# Shaping a minibinder for ribosomal protein uL29

We begin with a helical minibinder of 83 residues that has no dependable predicted position on its target, the large ribosomal subunit protein uL29 from Chloroflexota.

Here is the target: MDVQDIRKMNREDLSKEMEDSHKELMALRFGAATRQLNDTSQISKVRKKIARLNTVIREREILGQEQ

And here is the starting design: HEEEEGDESEEERRERRRREIILGALDFYDELIDEYPDEDVEGLPKFLQKLLKKLKKARKLSKKDRVKAYKKLAKKFKKYISS

This is the structural model for those sequences.
Amino acid sequence: MDVQDIRKMNREDLSKEMEDSHKELMALRFGAATRQLNDTSQISKVRKKIARLNTVIREREILGQEQ
Amino acid sequence: HEEEEGDESEEERRERRRREIILGALDFYDELIDEYPDEDVEGLPKFLQKLLKKLKKARKLSKKDRVKAYKKLAKKFKKYISS
């Protein structure tokens, strides 16, 4: 999911996607810490997704919440 | 020197793995608390904010009570990440 796809999302979808991404990140980190997960490449990918989501959210807050 | 070839029983292996998982979870919770000090939690979903608050309180308990609290919180955490 790139930034252009994220910019098309409405407020509700954006909020849900942010929560789902945090859930995924926590699941991956928990698995790595408990030695249930050996491949941690998805952790970096999910962190980048969260960063892109945050960028769009902050843009909308600065520009006056375009819905 | 540690050239043992798995003379553990299956039950002993399972118990050792469970202990390792518990220790890993404790480390994960401590790292999570350190990553999000109180002033940095506002960007997180509300469930995670509440979880961190309870984890920080549990960190101050004795080891036995902390393990009990973390197991209880782990149930809630696992439910949250699965929903």

Every structure and binding effect we discuss is computed, not measured. Each trial mutates the best design so far, which we call the template. Residues belong to the binder unless marked as the target's.

## Trial 1: L32Q, E35D

We first change L32 and E35 in helix 1, neither of which has defined contacts yet. The variant is predicted to bind more weakly. It also lacks a reliable placement, so contacts cannot tell us why, and we keep the starting design.

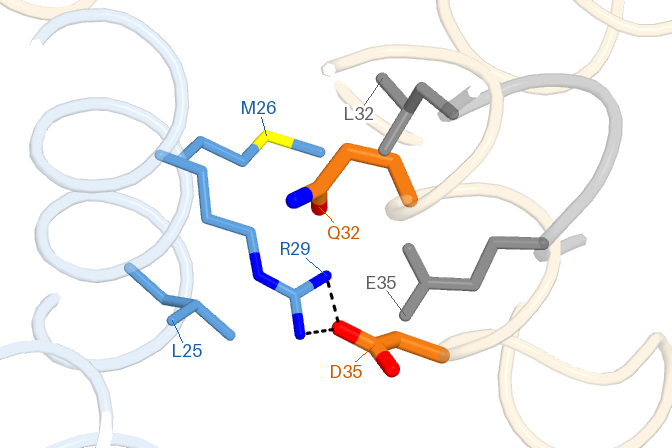
L32Q and E35D beside target L25, M26 and R29, with old side chains gray, new ones orange and target residues blue. Only one of the repeated predictions is pictured each time, with dashes for its possible hydrogen bonds; some don't hold up in repeat predictions, and the text doesn't count them.

## Trial 2: I21R, A74V, Y80W

Next come I21 in helix 1 and A74 and Y80 in helix 3, again without known partners. This design is predicted to bind far more tightly and becomes the template.

Now we have an interface. W80 lies against target K23 and M26, R21 meets target Q36, and V74 grazes target F30. The broad tryptophan ring may anchor the complex, though we cannot separate the three contributions.

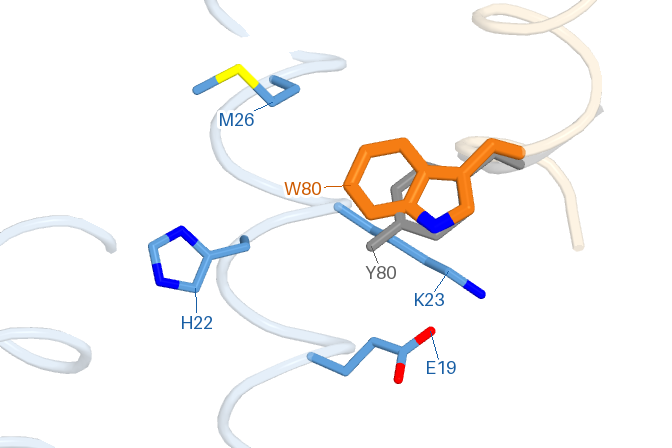
Y80W with target E19, H22, K23 and M26.

## Trial 3: G24I, F28L

In helix 1, G24 skims target A33 and T34, while F28 rests on target R29 and F30. With isoleucine and leucine there, predicted binding is much weaker. The binder no longer settles in one place, perhaps because isoleucine crowds a close approach or leucine covers less than the ring did.

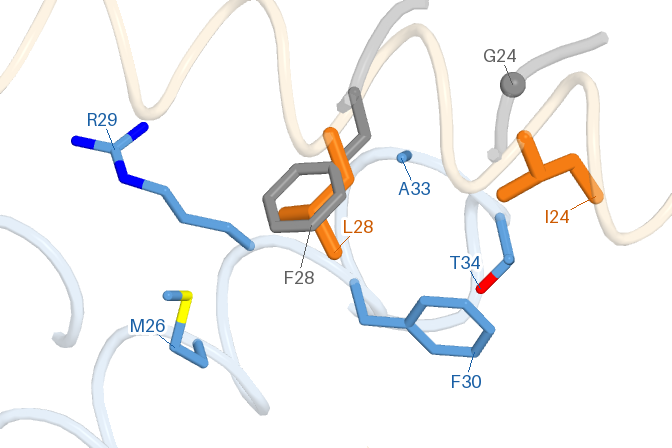
F28L and G24I with target M26, R29, F30, A33 and T34.

## Trial 4: A25Q, F77Y, S83Y

A25 in helix 1 meets target F30, F77 in helix 3 covers target M26 and F30, and the terminal S83 hydrogen-bonds to target K23. The variant is expected to bind far more weakly, and its placement becomes uncertain. Burying polar groups around target F30 is one plausible cost.

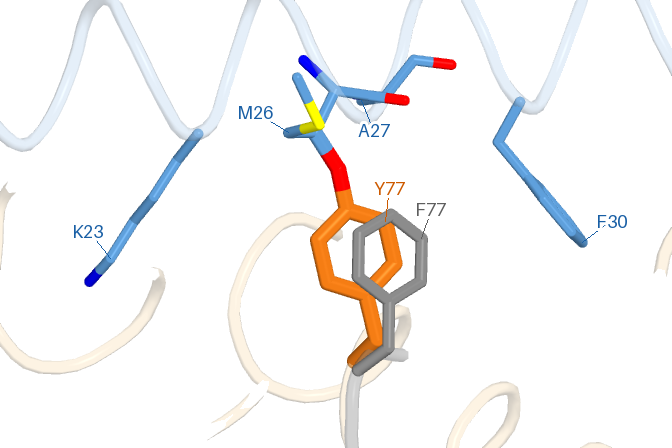
F77Y with target K23, M26, A27 and F30.

## Trial 5: D27N, D40K

Neither D27 in helix 1 nor D40 in a loop touches the target consistently. Replacing both gives a design predicted to bind more tightly, so we carry both mutations forward.

The new residues make no lasting contacts that would explain this. Shedding negative charge may ease repulsion within the binder's acidic stretches.

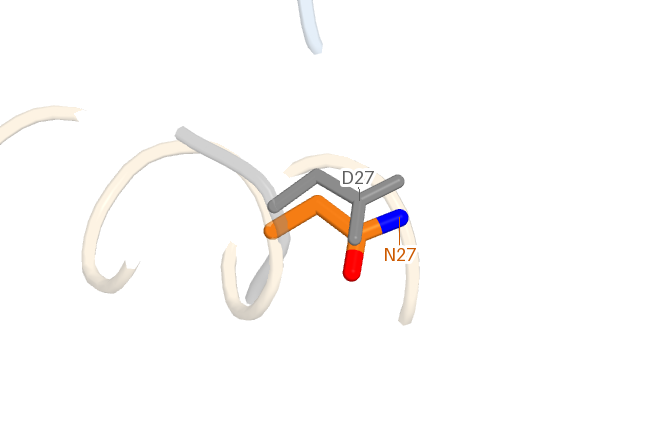
D27N, with no target residue near enough to draw.

## Trial 6: R21K, G24M, E35K

Along helix 1, R21 now brushes target T34 and Q36, G24 skims target A33 and T34, and E35 forms a salt bridge with target R29. The prediction is weaker binding.

K21 has no regular partner, M24 reaches target T34 and R35, and Y36 gains a hydrogen bond to target R29. But K35 puts positive charge beside that same arginine, which probably outweighs the gains.

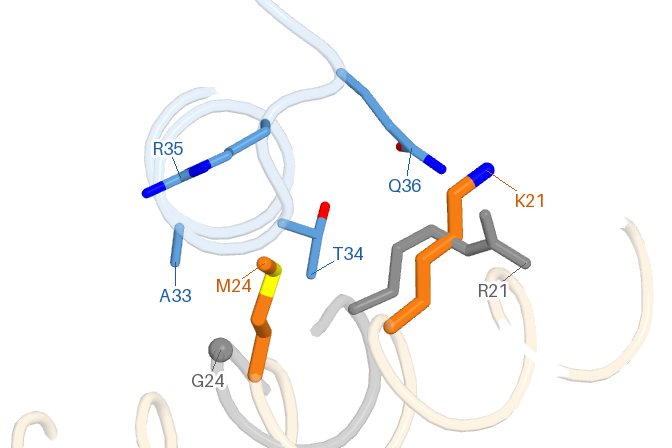
G24M and R21K with target A33, T34, R35 and Q36.

## Trial 7: F77V, I81G

Two side chains shrink in helix 3: F77, on target M26 and F30, and I81, on target A27. This pair is predicted to bind much more weakly.

V77 keeps only target F30, and G81 hardly reaches target A27. F47 picks up target H22 and K23, but S83 loses its hydrogen bonds. Too much nonpolar bulk may be gone, and glycine can also loosen a helix.

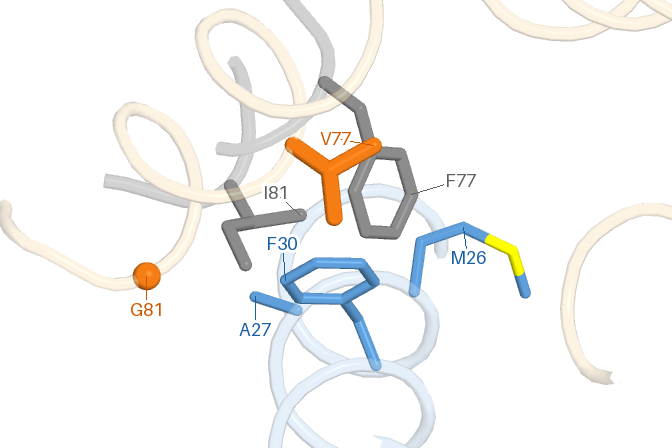
F77V and I81G with target M26, A27 and F30, the old binder laid onto the new pose.

## Trial 8: R21K, L32F, K78F

R21 lightly touches target T34 and Q36, L32 sits against target M26, and K78 in helix 3 lies along target F30. Computed binding weakens.

Yet F32 and F78 keep those partners, K21 rests on target T34, L48 gains target H22, and W80 adds hydrogen bonds to target E19 and K23. The contacts do not explain this result.

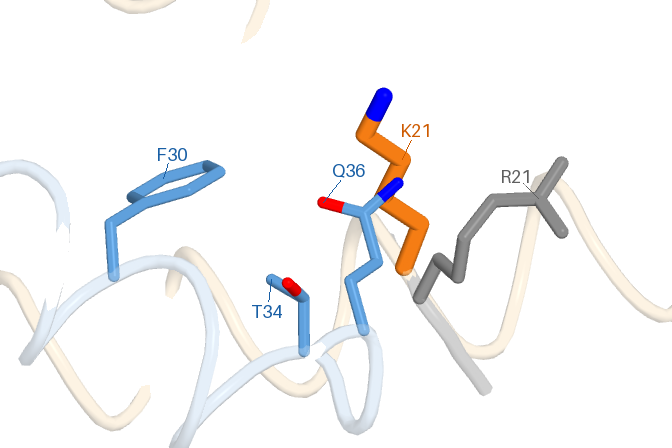
R21K with target F30, T34 and Q36.

## Trial 9: R21I, P45T, I81A

The loop residue P45 sits against target E19 and H22. It changes along with R21, near target T34 and Q36, and I81, on target A27. Predicted affinity falls sharply, and no clear docking remains. Losing proline's stiffness or isoleucine's bulk could be responsible.

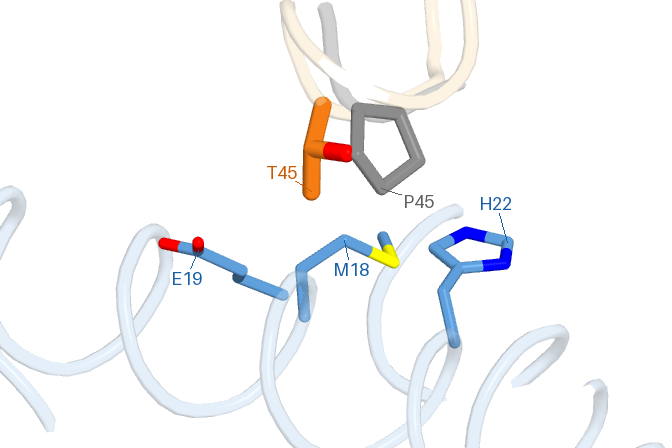
P45T with target M18, E19 and H22.

## Trial 10: R21Q, F77Y

R21, at the edge of target T34 and Q36, loses its charge, while F77, on target M26 and F30, gains a hydroxyl. The design is modelled to bind far more weakly.

Q21 meets target T34, and Y77 keeps both partners, even hydrogen-bonding to the backbone of target M26. That bond may not repay the cost of fitting a hydroxyl into a greasy site.

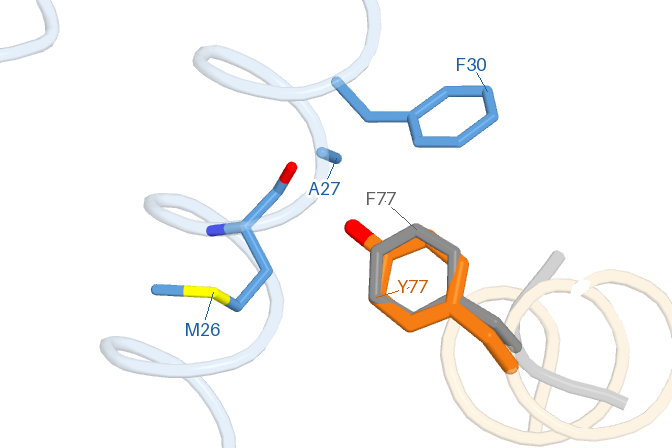
F77Y with target M26, A27 and F30.

## Trial 11: P45L, I81F

What if we enlarge P45, beside target E19 and H22, and I81, beside target A27? We get much weaker predicted binding and no trustworthy arrangement. The loop may lose its shape, or phenylalanine may not fit where isoleucine did.

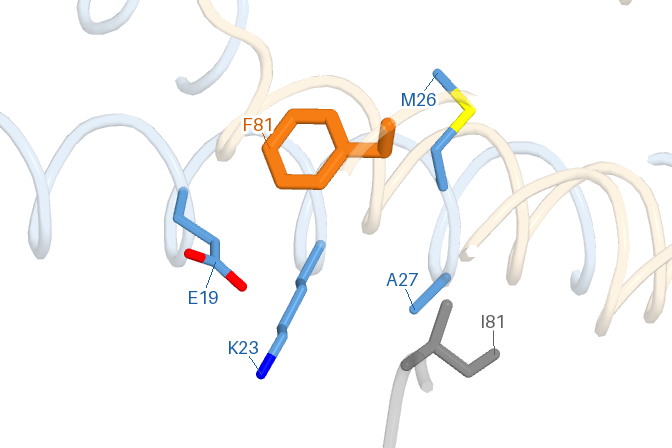
I81F with target E19, K23, M26 and A27, the variant laid onto the earlier design's pose.

## Trial 12: P45L, S83Y

Here P45, on target E19 and H22, changes with S83, which hydrogen-bonds to target K23. This variant is expected to bind far more weakly. Its position is unresolved, and either a looser loop or a bulky chain end might be to blame.

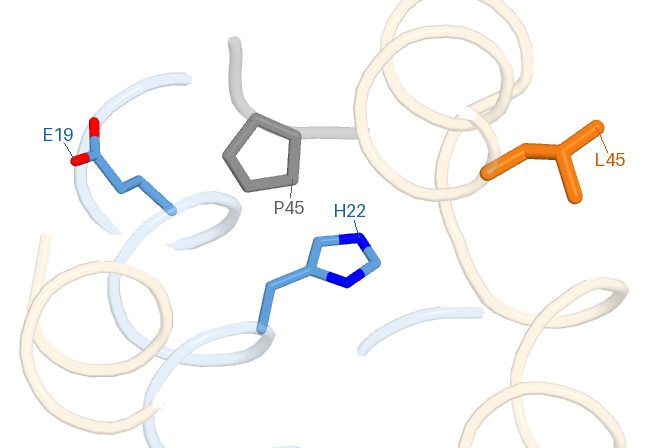
P45L with target E19 and H22, the variant laid onto the earlier design's pose.

## Trial 13: F28W, W80Y

Now we replace two rings with other rings. F28 covers target R29, F30 and A33, and W80 covers target K23 and M26. Computed affinity drops steeply, and the binder loses its defined seat. Size and shape seem to matter beyond being aromatic.

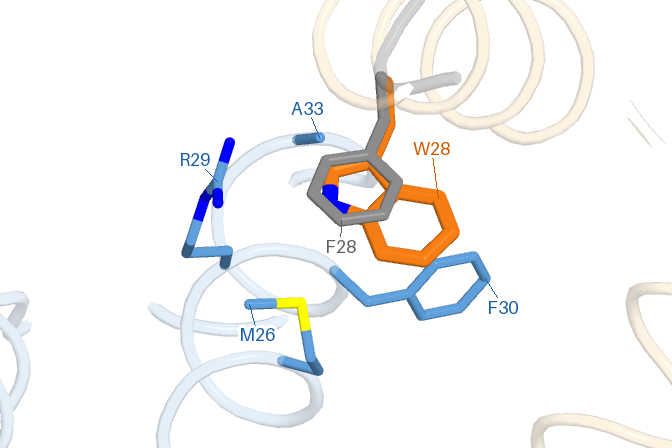
F28W with target M26, R29, F30 and A33.

## Trial 14: R21V, F77Y

R21, grazing target T34 and Q36, becomes valine, and F77, against target M26 and F30, becomes tyrosine. The result is predicted to bind much more weakly.

V21 meets target T34, but Y77 holds only target M26. P45 gains target M18 and F47 gains target E19 and H22, while W80 leaves target M26 and S83 releases target K23. The hydroxyl may be nudging the binder out of register.

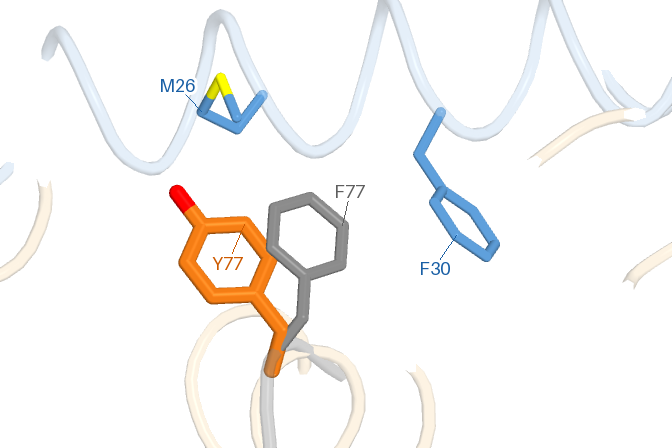
F77Y with target M26 and F30.

## Trial 15: F28L, L48Y

We remove the ring of F28 from target R29, F30 and A33, and add one at L48 in helix 2, which touches target M26. Modelled binding is far weaker, with no settled complex. A gap at one site and crowding at the other could explain it.

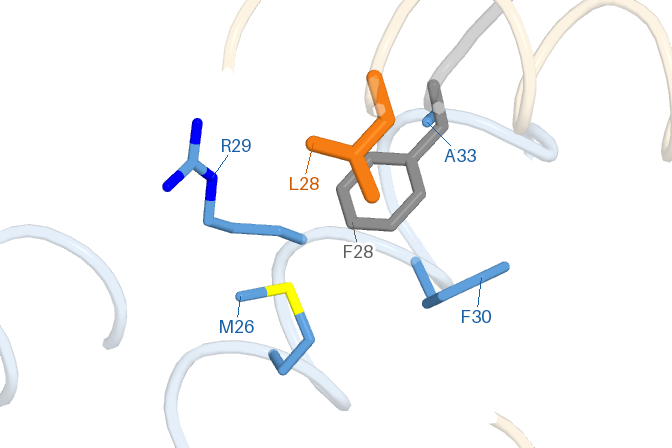
F28L with target M26, R29, F30 and A33.

## Trial 16: F28W, L48M, S83K

F28 rests on target R29, F30 and A33, L48 on target M26, and S83 bonds to target K23. Changing all three is predicted to weaken binding greatly.

W28 adds target M26, M48 and L44 reach target H22, and W80 gains a backbone hydrogen bond with target K23. K83, however, only grazes that lysine. Trading serine's hydrogen bonds for a like charge may cost more than the rest returns.

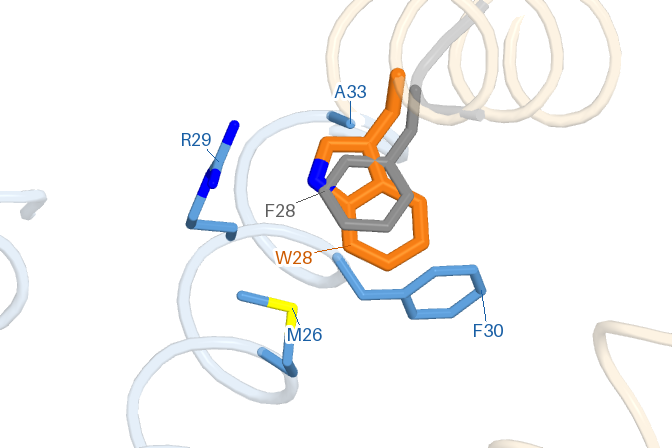
F28W beside target M26, R29, F30 and A33.

## Trial 17: F28V, S83Y

We shrink F28, over target R29, F30 and A33, and enlarge S83, the partner of target K23. The design is expected to bind far more weakly.

V28 misses target A33, Y83 scarcely meets target K23, K78 leaves target F30, and W80 leaves target M26. Y29 and L48 gain target F30 and H22 respectively, and E31 forms a salt bridge with target R29, but these apparently cannot replace the lost packing and hydrogen bonds.

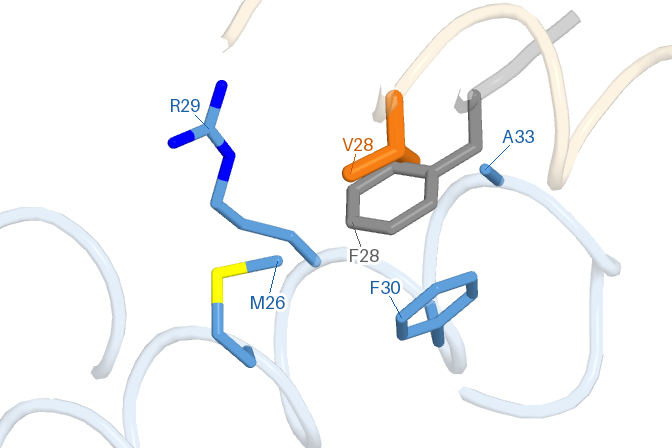
F28V with target M26, R29, F30 and A33.

## Trial 18: Y29F, F77L

Y29 in helix 1 has no regular target partner, while F77 lies on target M26 and F30. This variant is predicted to bind far more tightly and becomes the template.

F29 still makes no lasting contact, and L77 keeps only target M26. Meanwhile L48 and W80 gain target H22, and W80 hydrogen-bonds to target E19. Leucine may let the helices sit closer, or F29 may improve the binder's core. Similar contacts appear in trial 8, so they cannot be the whole explanation.

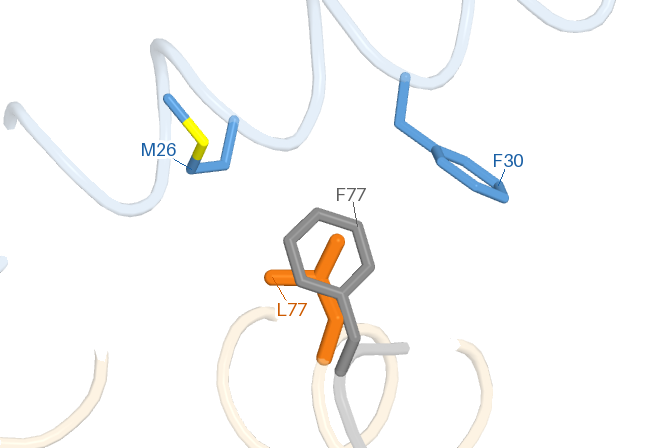
F77L with target M26 and F30.

## What this target wants

The best design comes from trial 18. It carries I21R, D27N, Y29F, D40K, A74V, F77L and Y80W, has a confidently modelled interface, and is predicted to bind far more tightly than the start.

Here is its sequence: HEEEEGDESEEERRERRRRERILGALNFFDELIDEYPDEKVEGLPKFLQKLLKKLKKARKLSKKDRVKAYKKLVKKLKKWISS

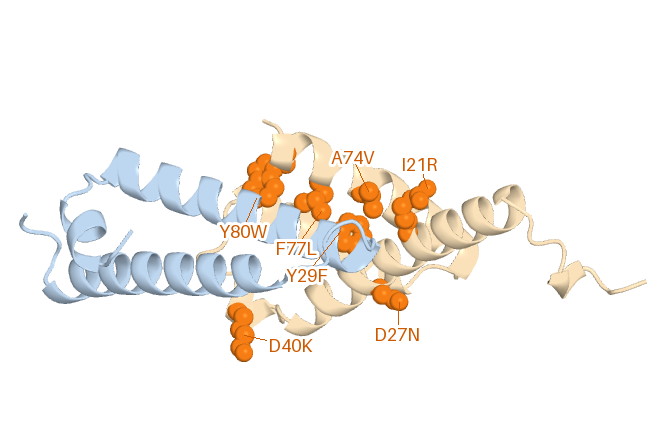
The final complex, with the target pale blue, the binder pale orange and side chains that differ from the start as orange spheres.

The predictions favor a fitted nonpolar surface around target M26, A27 and F30. A25, F28, L32, L48, V74, L77 and I81 supply it, helped by K78. Beside them, the large ring of W80 spans target H22, K23 and M26, and P45 meets target E19 and H22. Around the rim, acidic E20 and E35 pair with target R35 and R29, and the small, polar S83 hydrogen-bonds to target K23.

Because mutations always come in groups here, advice on single positions is inference. Still, the predictions favor keeping F28, P45, W80, I81 and S83, with leucine at 77. They disfavor tyrosine at 77, bulk at 24, and positive charge facing target R29 or K23.